# Mutational analysis of a minibinder against YedF

The target was the sulfurtransferase-like selenium metabolism protein YedF from a Planctomycetota bacterium.

Target sequence: MGSVWQAGPHSRSMSARGGSMKTVIVINQDSMGHGDPELGRKILTTFFTKAGAAFRELEAIVFFNSGVKCLTEGAPTLPPLSTLHEQGVDLIACGTCVDALGVREWISAGEIGSMDQILSEMERAEKVITI

Starting minibinder sequence: NKMRARINEVDARTRAYIAALRAVVAARAAVAAAGEETDYERERRERWERNIIEREERHRALIRRLEEMEAELLRRGGQ

Computed backbone of the complex, before any changes:
């Protein structure tokens, strides 16, 4: 701690960015919060619209349960999520959830992944935020 | 008709989206060619490559599904 003041080679700067101490966001439903469902869908859509700028190290967004419907054709959340994916953010829908809800053919952004893949992303993250 | 216009819009938007994903993969492949790719980054790039193929397959399935719905509407309107 006390010797960080010394001038010297800072070799970690070349490789530190490959690390991956990143933020993962977990989405468990296709609405934000309790109460008014129309407001909840609107707030969630706004959240995704602003997430790319708000989270400088956003690595992935993972989707469980009805949250996978955020990625379906016609969902108001689909356009901002498509933009995040185009910017390189992983979007990973739980395959079991997609199949249980019968929406596999309607998934229009991101990827359909396994629980193992999603857990690996969460374990690698420095910060996990659940919405 | 409105249904066919909807199908064409979905098709065009999805093709543009997939092209954008291919650009991300191409950028990641350049990092790999420069020898700077970590094991995690390689796995991620390979996942994106596979998922683009799967997304194209789902796109074809979605378009077929929408066309079946259009045909069903026309059949019911004809009865």
């Amino acid at each position: 701690m006390g010797s960080v003041w010394q001038a010297g080679p800072h070799s970690r700067s070349m490789s530190a960015r490959g690390g991956s101490m990143k933020t993962v966001i977990v989405i468990n439903q296709d609405s934000m919060g309790h109460g008014d469902p129309e407001l909840g869908r609107k707030i969630l859509t706004t959240f995704f619209t602003k997430a790319g700028a708000a989270f400088r190290e956003l690595e992935a967004i993972v989707f469980f349960n009805s949250g996978v419907k955020c990625l379906t054709e016609g969902a108001p959340t689909l356009p901002p999520l498509s933009t995040l994916h185009e910017q390189g953010v992983d979007l990973i829908a739980c395959g079991t959830c997609v199949d249980a809800l019968g929406v596999r053919e309607w998934i229009s952004a991101g990827e359909i992944g396994s629980m193992d893949q999603i857990l690996s992303e969460m374990e690698r993250a420095e910060k996990v935020i659940t919405i | 008709n409105k249904m066919r216009a909807r199908i064409n819009e979905v098709d065009a938007r999805t093709r543009a989206y997939i092209a954008a994903l291919r650009a991300v993969v191409a950028a990641r492949a350049a990092v790999a060619a420069a020898g700077e790719e970590t094991d995690y980054e390689r796995e991620r790039r390979e996942r994106w490559e596979r998922n683009i193929i799967e997304r194209e397959e789902r796109h074809r399935a979605l378009i077929r599904r929408l066309e079946e719905m259009e045909a069903e509407l026309l059949r019911r309107g004809g009865q």

All structures and effects on binding described here were computed, and none was measured.

## 1. Variant V10→I

In the binder's first helix, V10 rested against the target loop residue E73. The mutation V10→I was predicted to be harmless but brought no gain. Isoleucine met the same glutamate, and its extra carbon apparently found nothing further to engage. The starting sequence remained the best design so far.

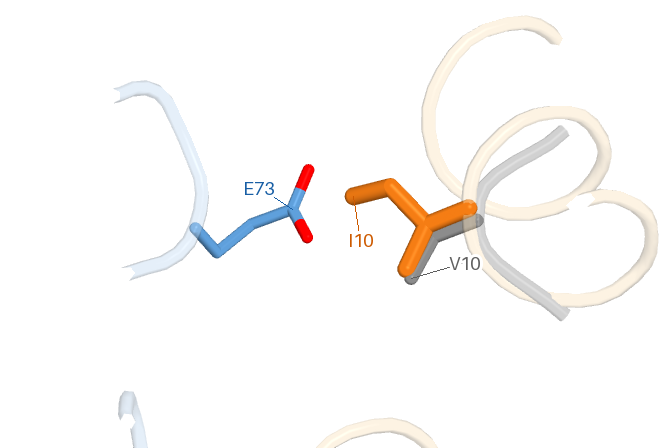
Binder mutation V10→I near E73, with the old side chain in gray, the new one in orange and target residues in blue. Throughout, dashed lines are the polar contacts of just the one model drawn; the description keeps to bonds found in a majority of the models.

## 2. Variant L66→Y

L66, in the binder's second helix, had no persistent contact with the target. L66→Y was computed to be neutral and was not adopted. The tyrosine only grazed target W106, while binder R6 lost its salt bridge to E73 and binder R58 stopped leaning on I107. Any benefit from the ring may have been offset by these losses.

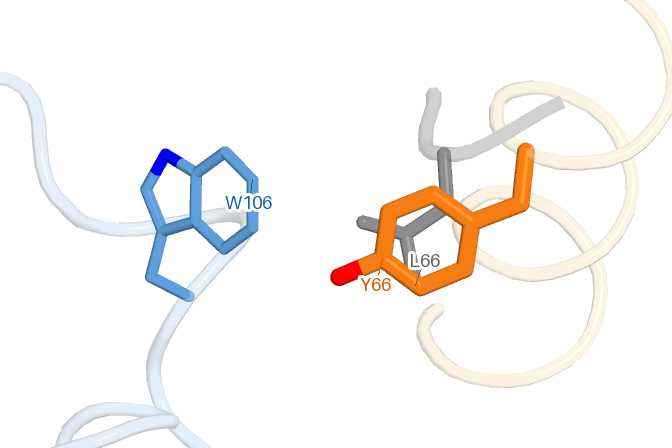
Binder mutation L66→Y, shown with target W106.

## 3. Variant M69→E

Farther along the second helix, M69 also lacked a lasting target contact. M69→E was expected neither to help nor to hurt. The glutamate likewise stayed clear of the target, which probably explained why the added charge mattered so little. Methionine was retained.

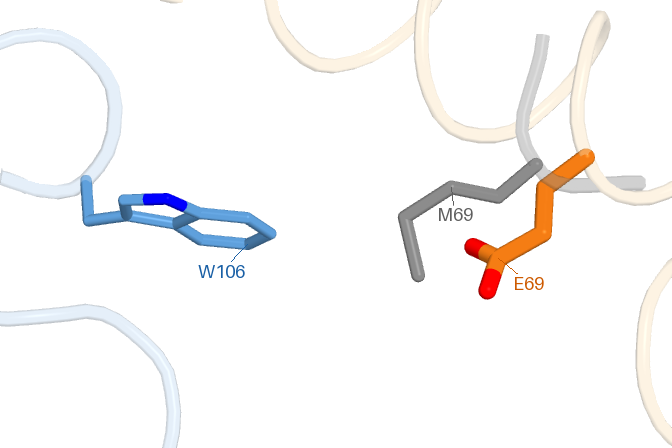
Binder mutation M69→E, shown with target W106.

## 4. Variant R47→H

From the binder's second helix, R47 formed salt bridges with D90 on a target strand and E121 on a target helix. R47→H was predicted to diminish binding sharply and was rejected. The variant could not be placed reliably on the target. Histidine, being shorter and mostly uncharged, probably could not link these carboxylates as arginine had.

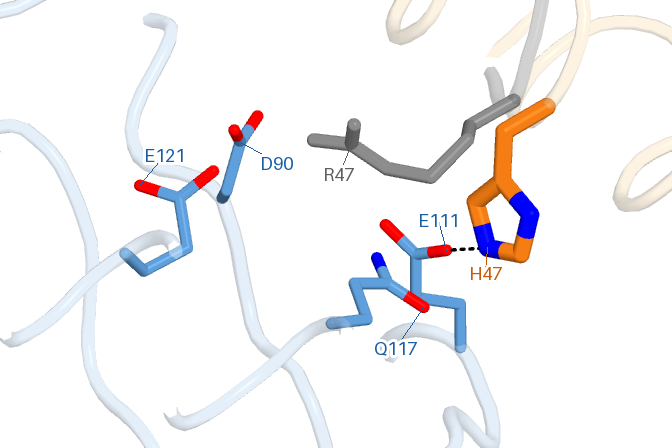
Binder mutation R47→H, shown with target D90, E111, Q117 and E121.

## 5. Variant R47→F

R47→F exchanged the same arginine, the partner of target D90 and E121, for a hydrophobic ring. The mutation was computed to be highly unfavorable, and no dependable binding geometry emerged. Phenylalanine supplied bulk without charge or hydrogen bond donors, presumably a poor match for an acidic patch. R47 was kept.

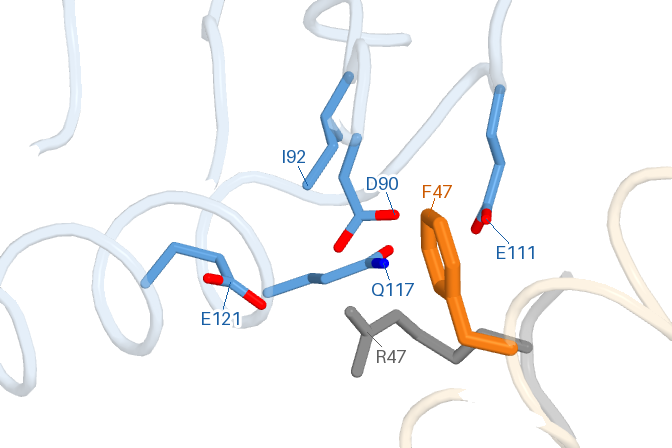
Binder mutation R47→F, shown with target D90, I92, E111, Q117 and E121.

## 6. Variant R44→Y

One helical turn away, binder R44 made a salt bridge with target D90 and a hydrogen bond to the backbone of the loop residue G88. R44→Y was expected to hurt binding severely and was discarded. The arrangement of the complex became uncertain. Although tyrosine could donate a hydrogen bond, it had no positive charge for D90, a likely reason for the loss.

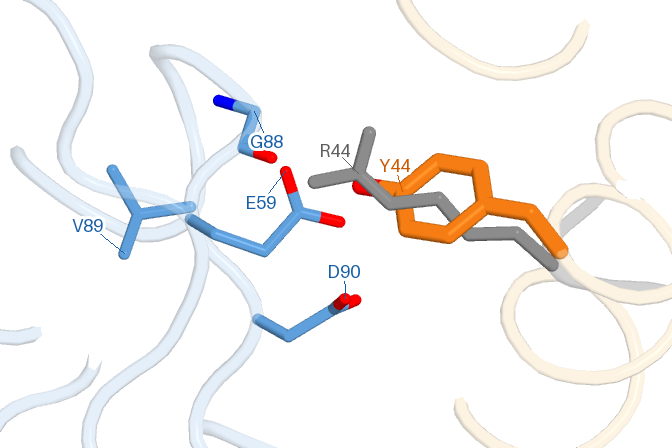
Binder mutation R44→Y, overlaid on the earlier design's pose, with target E59, G88, V89 and D90.

## 7. Variant R47→E

R47→E reversed the charge of the binder residue that paired with target D90 and E121. The predicted effect was very harmful, leaving no trustworthy placement of the binder. Glutamate would have removed the salt bridges and probably repelled the former partners as well. The mutation was dropped.

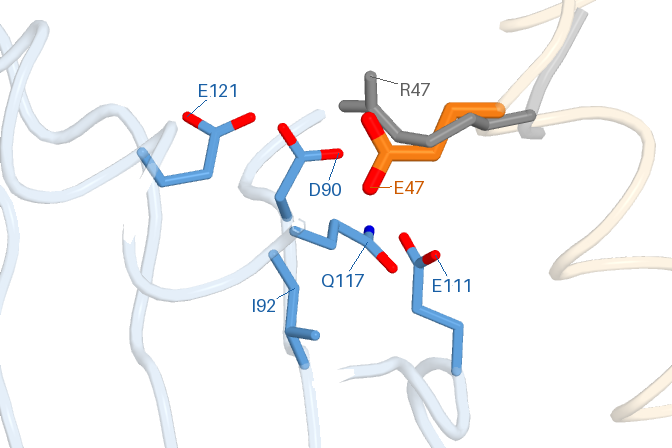
Binder mutation R47→E, overlaid on the earlier design's pose, with target D90, I92, E111, Q117 and E121.

## 8. Variant R44→E

R44→E put a carboxylate where the binder's arginine had engaged target D90 and the G88 backbone. This was computed to be strongly unfavorable, so arginine stayed. The binding mode was left unresolved, plausibly because glutamate could neither pair with an aspartate nor donate a hydrogen bond to a backbone carbonyl.

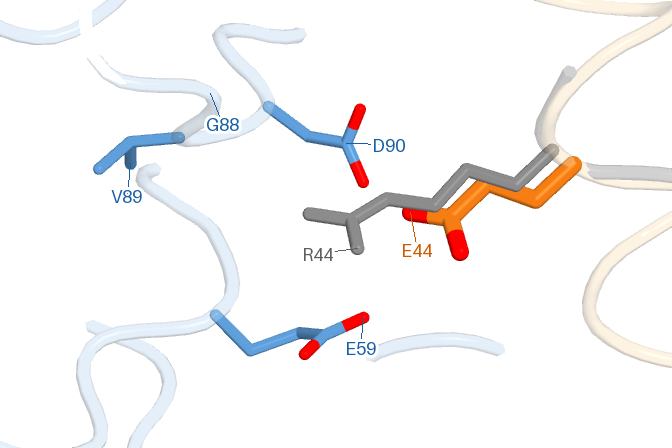
Binder mutation R44→E, overlaid on the earlier design's pose, with target E59, G88, V89 and D90.

## 9. Variant R44→Q

R44→Q offered target D90 and G88 a neutral amide in place of the binder's guanidinium group. Binding was predicted to be greatly diminished, again without a credible model of the complex, and the variant was set aside. Together with tyrosine and glutamate, this suggested that polarity alone was insufficient and that position 44 needed arginine's charge, perhaps also its reach.

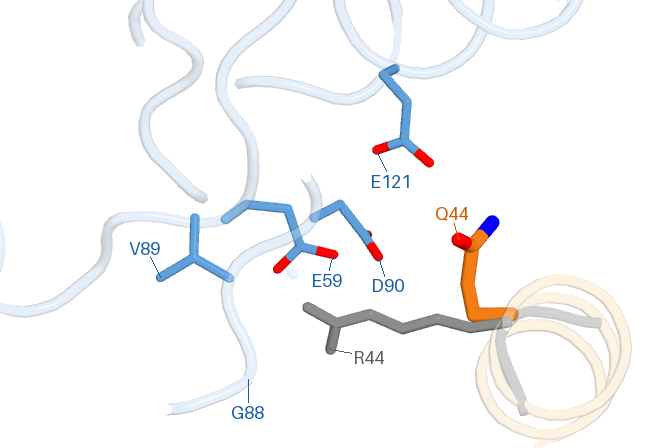
Binder mutation R44→Q, overlaid on the earlier design's pose, with target E59, G88, V89, D90 and E121.

## 10. Variant T38→I

T38 lay in the loop joining the binder's helices and had no regular contact with the target. T38→I was predicted to be severely harmful and was not retained. The binder's position became unreliable, a result the contacts did not explain. The threonine hydroxyl may have helped to shape the loop leading into the second helix.

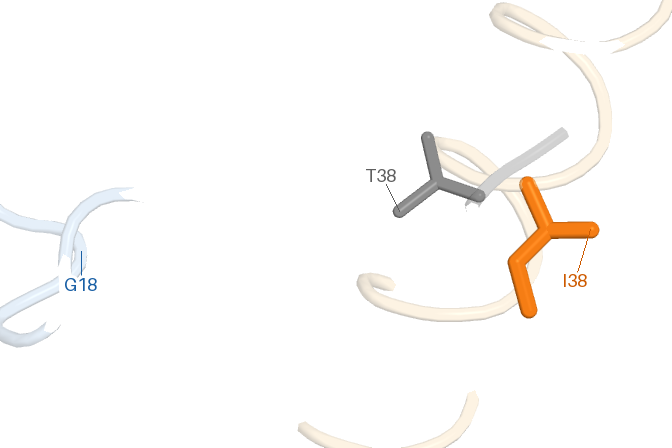
Binder mutation T38→I, shown with target G18.

## 11. Variant Y40→H

Near the start of the binder's second helix, Y40 hydrogen-bonded to target E59 and E121 and lay against E121 and R124. Y40→H was expected to hurt binding, though less than the mutations at positions 44 and 47. Histidine touched R124 and hydrogen-bonded to it but lost both glutamates, probably because the smaller ring could not reach them. Tyrosine was preserved.

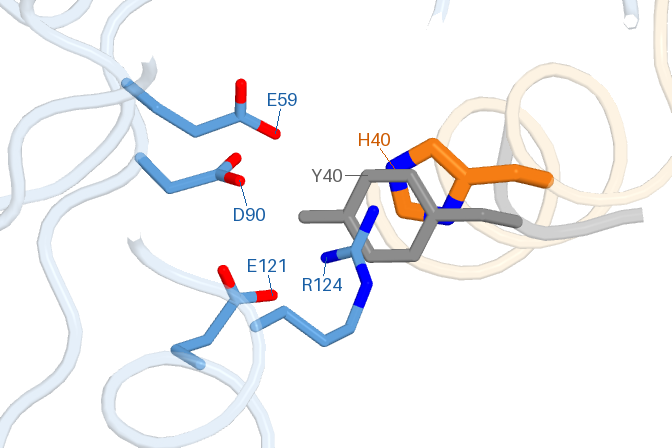
Binder mutation Y40→H, shown with target E59, D90, E121 and R124.

## 12. Variant Y40→D

Y40→D replaced the binder tyrosine that spanned target E59, E121 and R124 with a short acidic residue. It was computed to be unfavorable and was rejected. Only a marginal contact with R124 remained. Like histidine, aspartate seemed too short to serve the glutamates, and its charge was also ill suited to them.

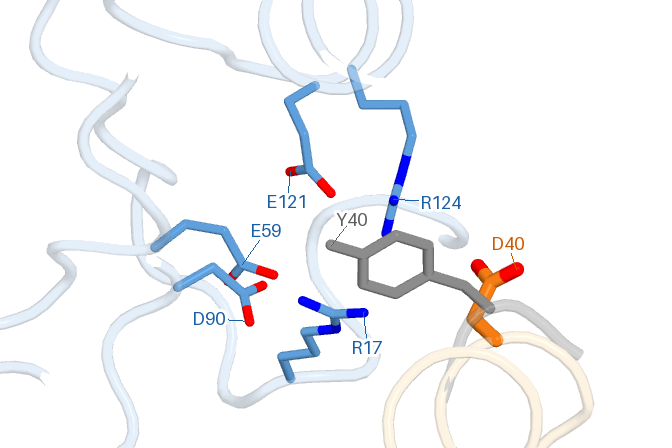
Binder mutation Y40→D, shown with target R17, E59, D90, E121 and R124.

## 13. Variant R47→L

R47→L substituted a helix-friendly aliphatic residue for the arginine bridging target D90 and E121. It was predicted to diminish binding drastically, and the complex had no well-defined arrangement. Leucine, histidine, phenylalanine and glutamate all lacked a long, positively charged side chain, the simplest explanation for their shared outcome. The starting sequence was still the best design so far.

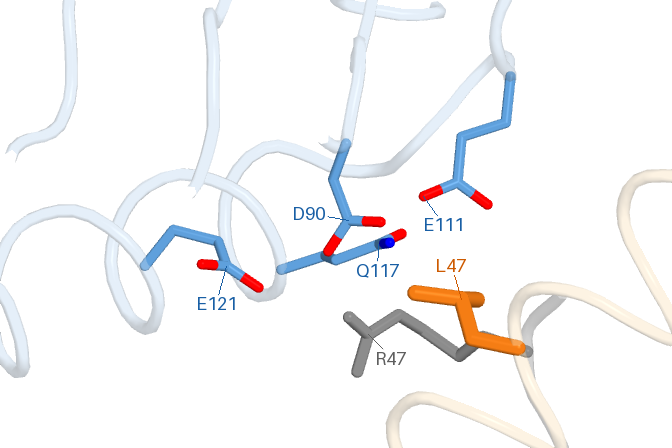
Binder mutation R47→L, shown with target D90, E111, Q117 and E121.

## 14. Variant R55→Q

Midway along the binder's second helix, R55 lay against target S108 and hydrogen-bonded to its backbone. R55→Q was predicted to boost binding, and this variant became the best design so far. Glutamine bonded instead to the backbone of G110 in the same loop, while binder R44 gained a hydrogen bond to the E59 backbone. R55 had formed no salt bridge, so its charge was probably dispensable, and the shorter amide may have fitted the loop more closely.

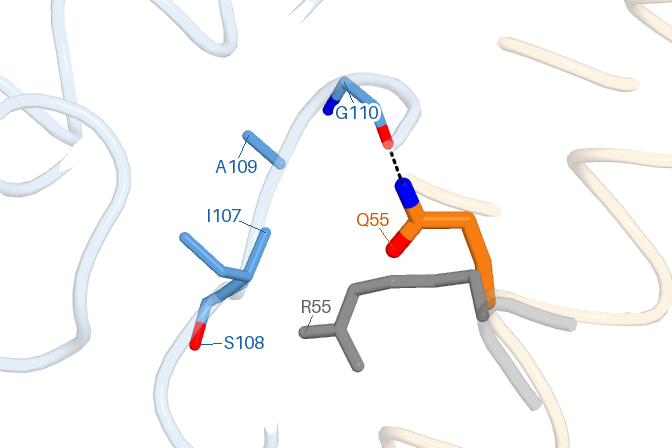
Binder mutation R55→Q, shown with target I107, S108, A109 and G110.

## 15. Variant T14→F

T14, in the binder's first helix, had no sustained target contact. Added to the design carrying Q55, T14→F was computed to be favorable and was carried forward. The ring merely brushed target S108, but other contacts shifted. Binder Q55 settled against A109, R58 against R104 and L66 against W106, while binder R65 moved off W106. The benefit may therefore have been indirect, with the larger side chain adjusting how the helices sat on the target.

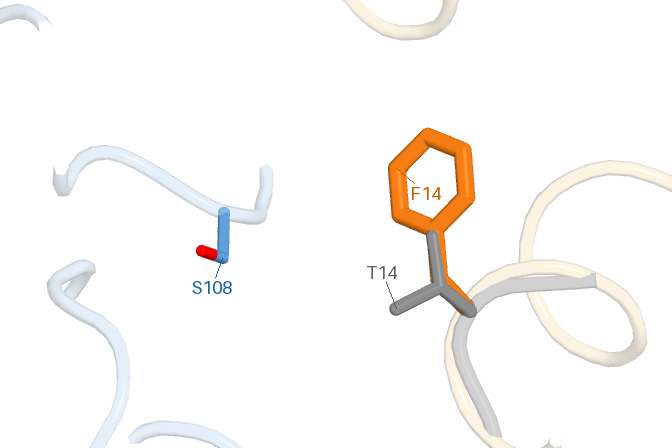
Binder mutation T14→F, shown with target S108.

## 16. Variant V10→W

In the design carrying F14 and Q55, binder V10 still rested on target E73. V10→W was predicted to leave binding about the same. Tryptophan covered E73, G74 and W106, but binder R58 lost contact with I112 and binder L62 with E73. Gains and losses may have canceled, and as with isoleucine, extra bulk brought no net advantage. Valine was kept.

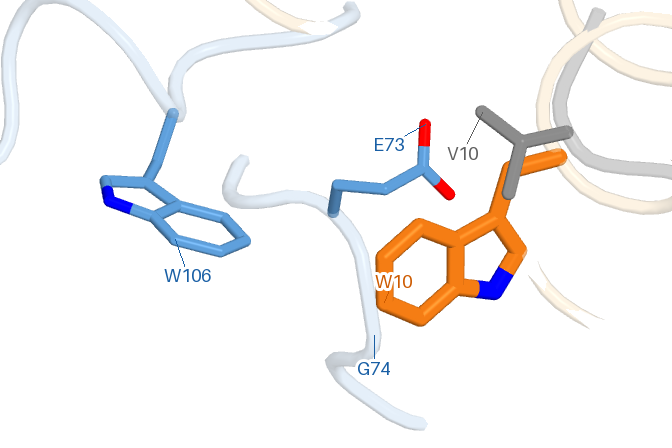
Binder mutation V10→W, shown with target E73, G74 and W106.

## The resulting design and the target's preferences

The best design overall was T14→F + R55→Q. It was predicted to bind far better than the starting sequence, and its interface was modelled with confidence.

Final sequence: NKMRARINEVDARFRAYIAALRAVVAARAAVAAAGEETDYERERRERWERNIIEQEERHRALIRRLEEMEAELLRRGGQ

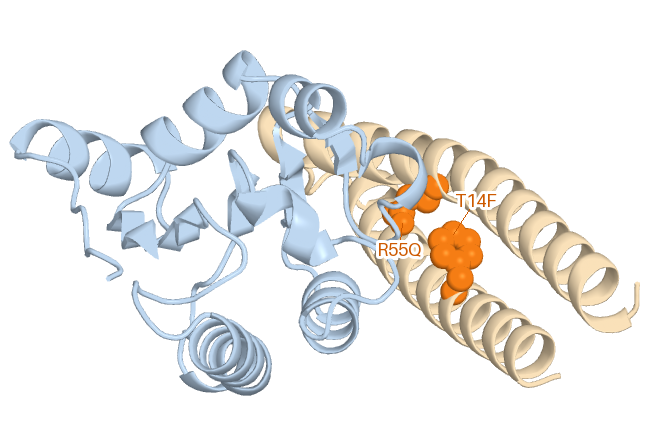
The final complex, with the target in pale blue, the binder in pale orange and the side chains that differ from the start as orange spheres.

Above all, the predictions favored arginine at binder positions 44 and 47, facing the target's acidic patch. In the final model, R44 paired with E59 and D90, and R47 with D90, E111 and E121. Beside them, position 40 was best served by tyrosine, whose ring lay on E121 and R124 and whose hydroxyl bonded to E121.

Along the target loop from S108 to G110, the predictions favored a neutral amide at binder position 55 and an aromatic ring at position 14. Binder Y17 and W48 around target H85, R13 at E73, and R58 and L62 near W106 also carried the modelled interface, but their side-chain requirements were not tested.

The predictions argued against neutral or acidic residues at binder positions 44 and 47, smaller polar residues at position 40, and isoleucine in place of the loop's T38. Enlarging positions 10 or 66, or making position 69 acidic, offered no expected gain.